# Editing an antibody Fv against a YCII-related protein

The target is a YCII-related domain-containing protein from unclassified Euryarchaeota.

Target sequence: MKKFVYLFIGGTPPADPAESKKVMAAWEAWFGMLGGSLVDMGSILGNRKTVGAPAATKVTGYTVVQAADLKAAVALAKNCPLGPGESLEVLEAMPPQM

Starting heavy (HC) and light (LC) chains, each numbered sequentially: VH: QVQLVQSGAEVKKPGSSVKVSCKASGYTFEDYLMHWVRQAPGQGLEWIGYIWPKKDLIEYNQKFKDKATITADESTNTAYMELSSLRSEDTAVYYCARQLPGFDYWGQGTLVTVSS VL: DIQMTQSPSTLSASVGDRVTITCSASSSVIFFHWYQQKPGKAPKLLIYTASNLASGVPARFSGSGSGTEFTLTISSLQPDDFATYYCHQNFKIPYTFGQGTKVEVK

In silico complex, binder last:
């Protein structure tokens, strides 16, 4: 099994409490489907600073999964309940070369 | 008001099948997961599976994969669970429940009794 | 599978008592809930996501905990609170419930 990082990009939190509950329920279901593939639930990412060259990426969260290959990792992400303007980048976590 | 109304009690012979219905009202049916949970007499709660109508996704507890078949009809806002090859140990109250973090609304339950 | 173990299995209490029920998960869970069930009735959601009070639930109910250890507290038991209580993890399939805690009159 290989590790993959899901980077969540963009998205706007719902302002309405009823909509927030629906969004939470959808995420609850998606994590349930990940099951044993889930390595690290991750976090919502807030305050940020850039060190080095400016970057346009607006990463708002991450999750770590395990899967056989990139195709399988993308298939696990297919049903992720992404909100309006939100996207998910799937990256293989490579072992460091030492 | 959110309401889940299940079909009535059933008495069945071993080896037969039963289909329990759960009609939803008061919310957008396809937006929420519908779960099935059973409770054998005097026992605790046991999760069977769910359907997510909007995504056409169905997940089962592996224990029930060959016992239960979960479906939904979005045109009638109704979820169904069919139990096959009934045995006496399948005697239980079967609930449907909607997911909003946790199971916030439950049907009234359907007693399925399997006896010779 | 994640096993949910409640303590105690049965609790005798009087109206006005502070009641505490604990639930241990065999591994860390994020989505954790509490339900109340009375004989012949469907379960009723009390607490969602460990600590959030469900709509219409009296303020005497509260939940706490994270990871593997969770607690349901009734600050001052009322006659309506004699029931069976279940914990629930909705984090990893198969979703599982605790065995139940029956709160009965002393």
């Amino acid at each position: 099994m290989k590790k993959f990082v899901y980077l969540f990009i963009g998205g706007t939190p719902p302002a309405d409490p009823a909509e927030s509950k629906k969004v939470m329920a959808a995420w609850e279901a998606w994590f349930g489907m990940l099951g044993g593939s889930l390595v690290d639930m991750g976090s919502i990412l807030g305050n940020r600073k850039t060190v080095g060259a400016p970057a346009a990426t607006k990463v708002t969260g991450y999750t770590v999964v395990q899967a056989a290959d990139l195709k399988a990792a993308v298939a696990l992400a297919k049903n992720c309940p992404l909100g309006p303007g939100e996207s998910l980048e799937v990256l293989e976590a490579m072992p460091p070369q030492m | 008001q959110v309401q889940l109304v299940q079909s009535g009690a059933e008495v069945k012979k071993p080896g037969s099948s039963v289909k329990v219905s759960c009609k939803a009202s008061g919310y957008t049916f396809e937006d929420y997961l519908m779960h099935w949970v059973r409770q054998a007499p005097g026992q605790g709660l046991e999760w069977i599976g769910y359907i997510w109508p909007k995504k056409d996704l169905i997940e089962y507890n592996q224990k029930f994969k060959d016992k239960a078949t979960i479906t939904a009809d979005e045109s009638t806002n109704t979820a169904y669970m069919e139990l096959s090859s009934l045995r006496s140990e399948d005697t239980a109250v079967y609930y449907c429940a909607r997911q909003l973090p946790g199971f916030d609304y439950w049907g009234q339950g359907t007693l399925v009794t399997v006896s010779s | 599978d994640i096993q949910m173990t409640q303590s105690p299995s049965t609790l005798s209490a009087s109206v006005g008592d502070r009641v505490t029920i604990t639930c241990s998960a065999s591994s860390s869970v994020i989505f954790f809930h509490w339900y109340q069930q009375k004989p012949g009735k469907a379960p009723k959601l009390l607490i969602y996501t460990a600590s959030n009070l469900a709509s219409g639930v009296p303020a005497r109910f509260s939940g706490s905990g994270s990871g593997t250890e969770f607690t349901l507290t009734i600050s001052s038991l009322q006659p309506d609170d004699f029931a069976t209580y279940y914990c629930h993890q909705n984090f990893k399939i198969p979703y599982t419930f605790g065995q139940g805690t029956k709160v009965e009159v002393k």

All structures and binding outcomes here are computed, not measured.

## HC Y32R

If we make HC Y32R, do we lose affinity? Yes, predicted affinity falls. In CDR-H1, Y32 rests against target K22, whereas the mutant cannot be placed reliably. Arginine probably suffers from bringing a positive charge beside that lysine. The starting design remains the template for further edits.

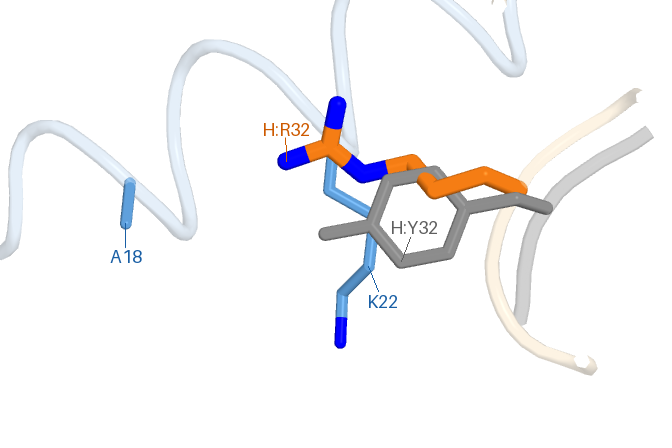
HC Y32R near target A18 and K22, with the old side chain gray, the new one orange and target residues blue. Each close-up shows one of several predicted models, with close polar atoms joined by dashes; only those that persist from model to model count as bonds in the text.

## HC L100G

How does HC L100G change affinity for the target? The model suggests it lowers it. L100 in CDR-H3 lies against target K21 and K22, while glycine only grazes A25 and E28. HC Q99 also loses its hydrogen bond to target E28, and HC W52 and P101 lose contact with target A26 and M24, respectively. Removing the side chain seems to unsettle nearby packing, and the template stays.

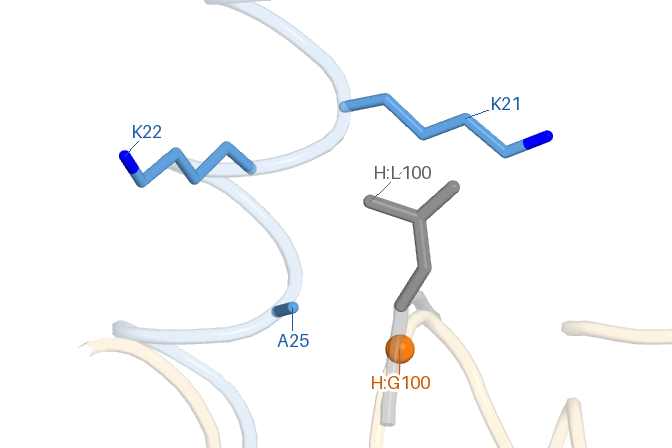
HC L100G with target K21, K22 and A25.

## HC L100G and P101L

What verdict describes the predicted binding consequence of HC L100G with P101L? Decline. The template's L100 and P101 together cover target K21, K22, M24 and A25, but this mutant's placement is uncertain. Gaining glycine and losing proline may loosen CDR-H3, though L100G also does worse alone. Neither edit is kept.

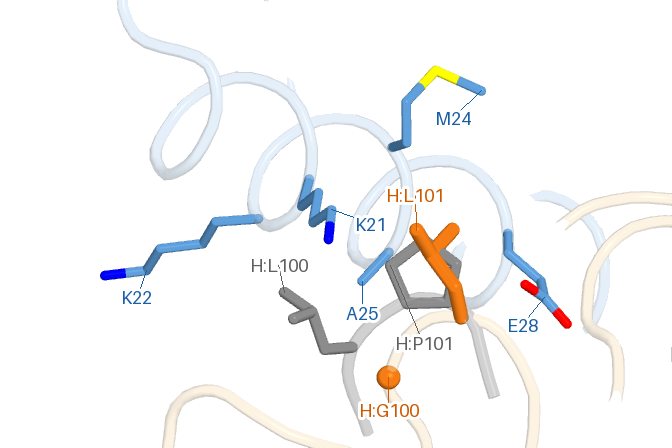
HC L100G and P101L with target K21, K22, M24, A25 and E28.

## HC L100G, LC I93L and Y95T

If we make HC L100G with LC I93L and Y95T, do we lose affinity? No, we are predicted to gain it. In CDR-L3, L93 keeps isoleucine's contact with target G32, while T95 gives up tyrosine's. HC G100 again only skims the target, HC Q99 loses its bond to E28, and HC P101 leaves A25.

These contacts do not explain the gain. Since L100G alone does worse, the LC pair probably supplies the benefit, but its members cannot be separated. All three edits enter the template.

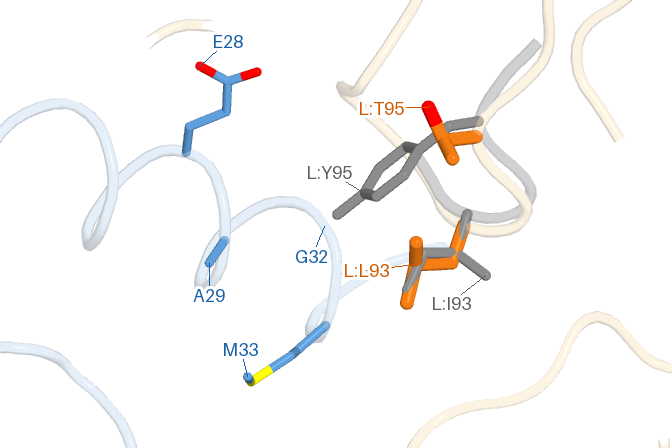
LC I93L and Y95T with target E28, A29, G32 and M33.

## LC H33N and K92Q

How do LC H33N and K92Q change affinity? They are predicted to lower it sharply. H33 in CDR-L1 hydrogen-bonds to target E28, but the shorter asparagine makes no lasting contact, and the HC G102 backbone loses its bond to E28 too. In CDR-L3, K92 lies against target G35, whereas glutamine only brushes that region. Leaving the E28 carboxylate with fewer partners is a plausible cause, though either edit could contribute. The template is unchanged.

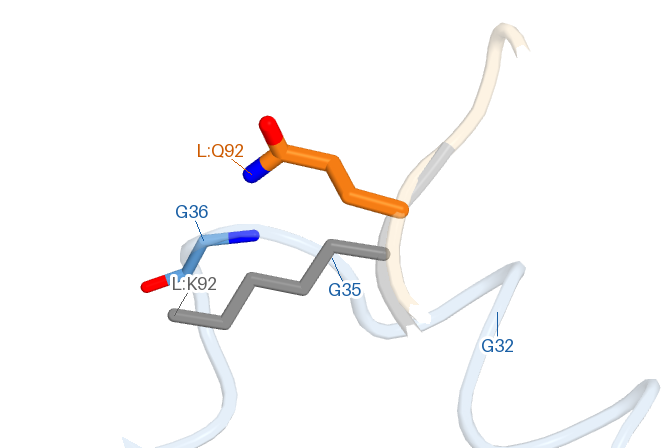
LC K92Q with target G32, G35 and G36.

## LC Y48L

What is the modelled effect of LC Y48L on binding? Decline. Although it is a framework residue, Y48 touches target M24, and leucine does not maintain that contact. The aromatic ring probably offers the methionine more reach and surface, so the template keeps it.

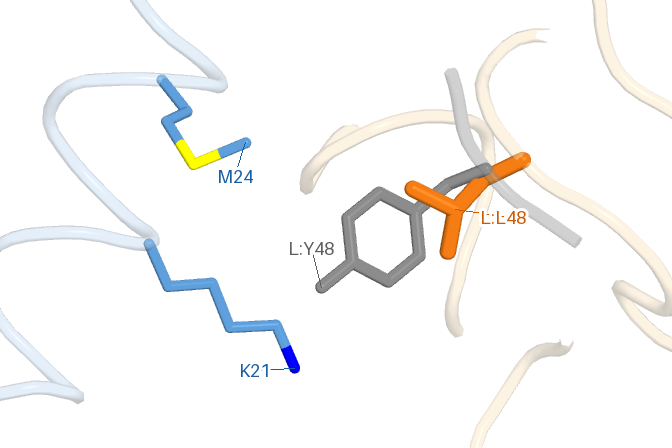
LC Y48L with target K21 and M24.

## HC W52M and LC F31N

If we make HC W52M and LC F31N, do we lose affinity? Yes, predicted affinity falls steeply. W52 in CDR-H2 meets target M33, and LC F31 in CDR-L1 nestles against target E28, F31 and M41. With both rings gone, no dependable binding position emerges. Lost nonpolar packing is the likely reason, but the blame cannot be divided. Both edits are dropped.

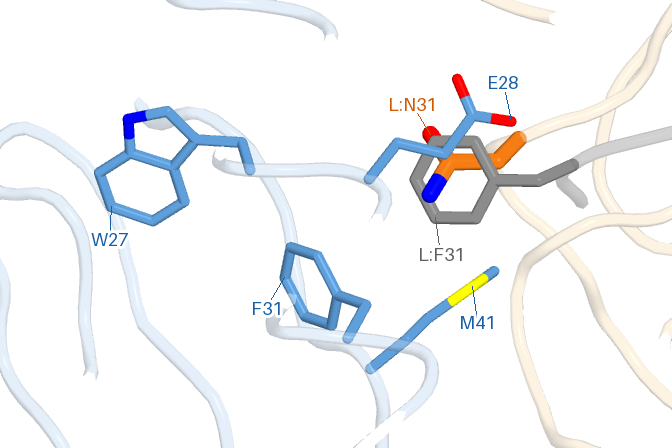
LC F31N with target W27, E28, F31 and M41.

## HC D31N and LC F31L

How do HC D31N and LC F31L change affinity? They probably lower it greatly, according to the model. D31 in CDR-H1 forms a salt bridge with target K22, which neutral asparagine cannot reproduce. Leucine keeps LC position 31 nonpolar but lacks the flat ring that meets target F31 and M41. The mutant's placement is unreliable, either loss could matter, and the template stays.

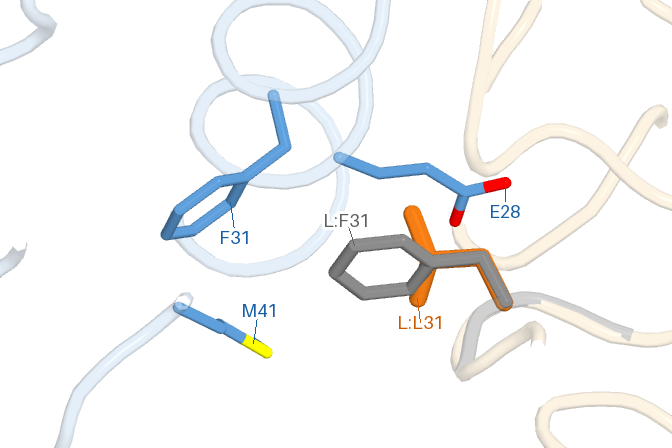
LC F31L, laid onto the template's pose, with target E28, F31 and M41.

## HC P101L and LC I30Y

What verdict sums up the predicted effect of HC P101L with LC I30Y? Improvement. L101 touches target K21 and M24 as proline does, and Y30 in CDR-L1 takes over isoleucine's contact with target M41. Larger side chains may cover the same partners more fully, though neither edit can take sole credit. P101L appears earlier in a poorer mutant, so its surroundings may matter. Both edits join the template.

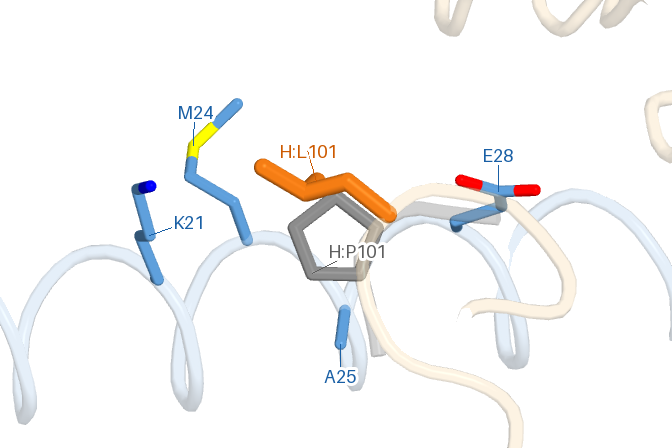
HC P101L with target K21, M24, A25 and E28.

## HC L101M and LC F31L

If we make HC L101M and LC F31L, do we lose affinity? Yes, the predicted loss is large. Flexible methionine replaces the leucine against target K21 and M24, and the ring facing target E28, F31 and M41 is removed. The model cannot settle on a complex. Suspicion falls on F31L, which has now featured in two steep declines, although L101M is not tested alone. Neither is adopted.

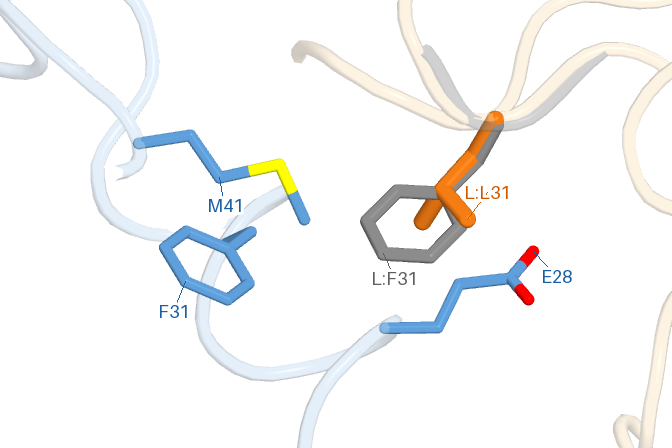
LC F31L, overlaid on the template's pose, with target E28, F31 and M41.

## LC Y30N

How does LC Y30N change affinity? It is expected to lower it. Asparagine still touches target M41, but a small polar amide probably suits methionine less well than a broad aromatic face. Y30 stays.

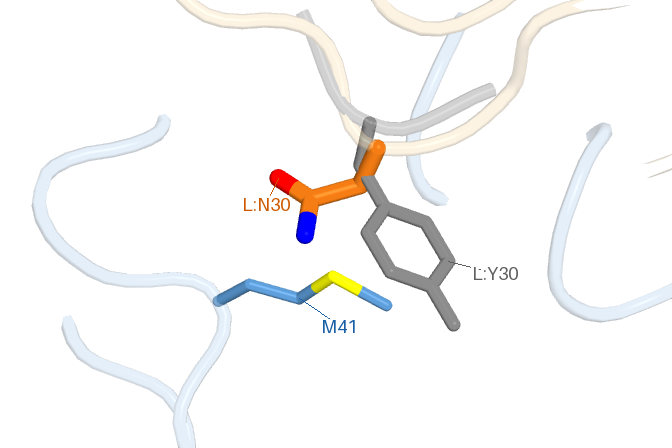
LC Y30N with target M41.

## LC L93F

What does LC L93F do to predicted binding? Improvement. Like leucine, phenylalanine lies against target G32 and M33 and makes a backbone-to-backbone hydrogen bond with G32. HC L33 and Y50 now also reach target M33, while HC W52 trades target A26 for N79. The ring may fit well over the glycine, which has no side chain, and help enclose the methionine. This mutant becomes the template.

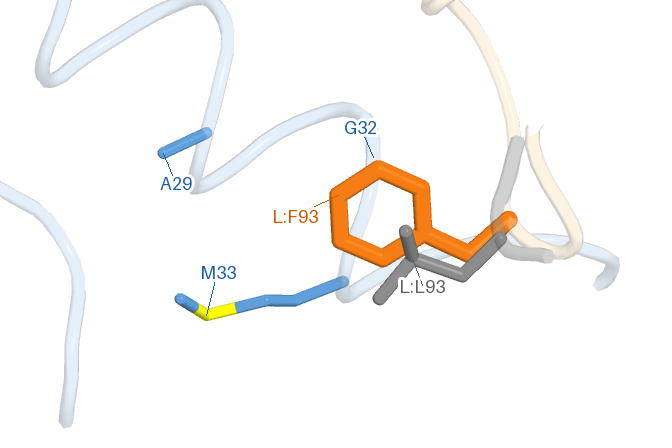
LC L93F with target A29, G32 and M33.

## LC F93K

If we make LC F93K, do we lose affinity? Yes, modelled affinity falls. Lysine hydrogen-bonds to the backbone of target M33 but gives up the packing against G32 and M33 and the backbone bond to G32. LC K92 also loses its bond to the target L38 backbone. The new polar contact apparently cannot repay these losses, and F93 remains.

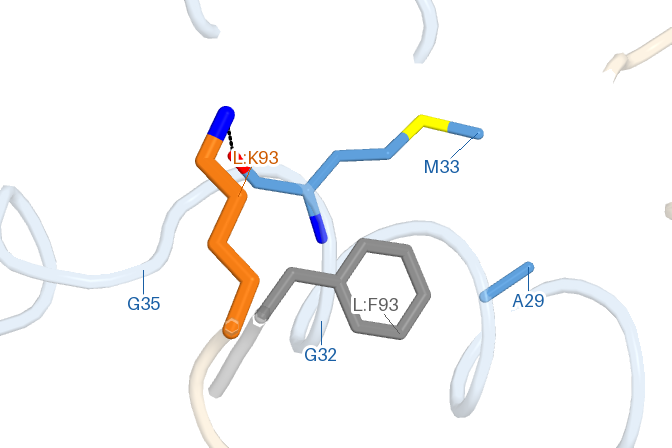
LC F93K with target A29, G32, M33 and G35.

## HC L57S, Q99R and LC N90S

How do HC L57S, HC Q99R and LC N90S change affinity? They are predicted to lower it substantially. In CDR-H2, S57 retains little of leucine's contact with target M33. R99 bonds to the backbone of target E28 rather than A25, with no salt bridge evident. In CDR-L3, S90 loses asparagine's hydrogen bond to target E28, and HC G102 and LC H33 lose theirs as well.

Some packing is gained elsewhere, but it probably cannot offset the disruption around E28. No single edit can be blamed, and none is kept.

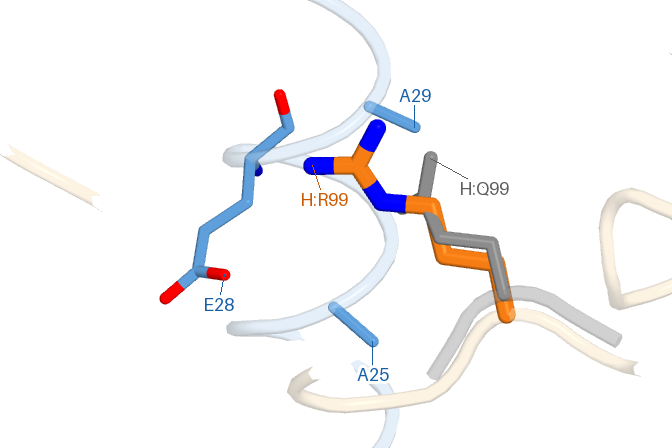
HC Q99R with target A25, E28 and A29.

## LC F31D

What verdict captures the predicted binding consequence of LC F31D? Collapse. The ring's contacts with target E28, F31 and M41 give way to a complex that cannot be modelled with confidence. Aspartate probably both strips away nonpolar packing and repels E28. This lone edit shows that the position matters in itself, and the template keeps F31.

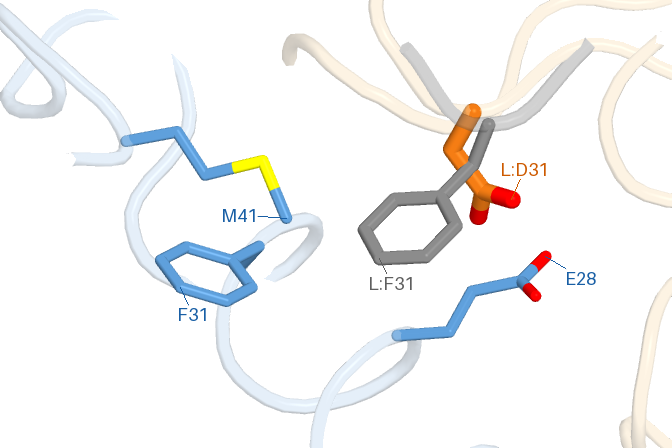
LC F31D, placed on the template's pose, with target E28, F31 and M41.

## What this target wants

The best design carries HC L100G and P101L with LC I30Y, L93F and Y95T. Its interface is modelled confidently, and its predicted binding is far better than that of the start.

Final sequences: VH: QVQLVQSGAEVKKPGSSVKVSCKASGYTFEDYLMHWVRQAPGQGLEWIGYIWPKKDLIEYNQKFKDKATITADESTNTAYMELSSLRSEDTAVYYCARQGLGFDYWGQGTLVTVSS VL: DIQMTQSPSTLSASVGDRVTITCSASSSVYFFHWYQQKPGKAPKLLIYTASNLASGVPARFSGSGSGTEFTLTISSLQPDDFATYYCHQNFKFPTTFGQGTKVEVK

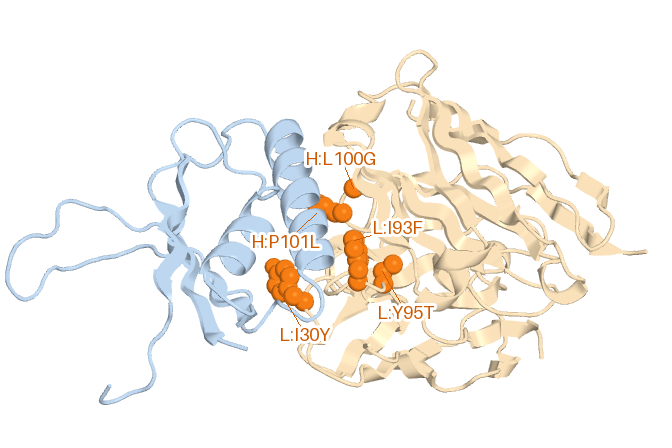
The final complex, with the target pale blue, the binder pale orange and side chains that differ from the start as orange spheres.

The predictions favor a binder that surrounds target E28 with hydrogen-bond donors: LC H33, LC N90 and the HC G102 backbone. Around these they favor aromatic rings, with LC F31 against target F31 and M41, LC Y30 against M41, and LC F93 over G32 and M33. HC L33, Y50, W52 and L57 complete the nonpolar cover of target M33.

Toward the other end of the helical site, the favored design sets HC D31 and Y32 against target K22 and HC L101 against K21 and M24, and it retains LC Y48.

The predictions argue against positive charge at HC 32, shortening the donors to target E28, and trading the rings at LC 30, 31, 48 or 93 for aliphatic, polar or charged side chains. They support HC G100 only in company with the CDR-L3 edits.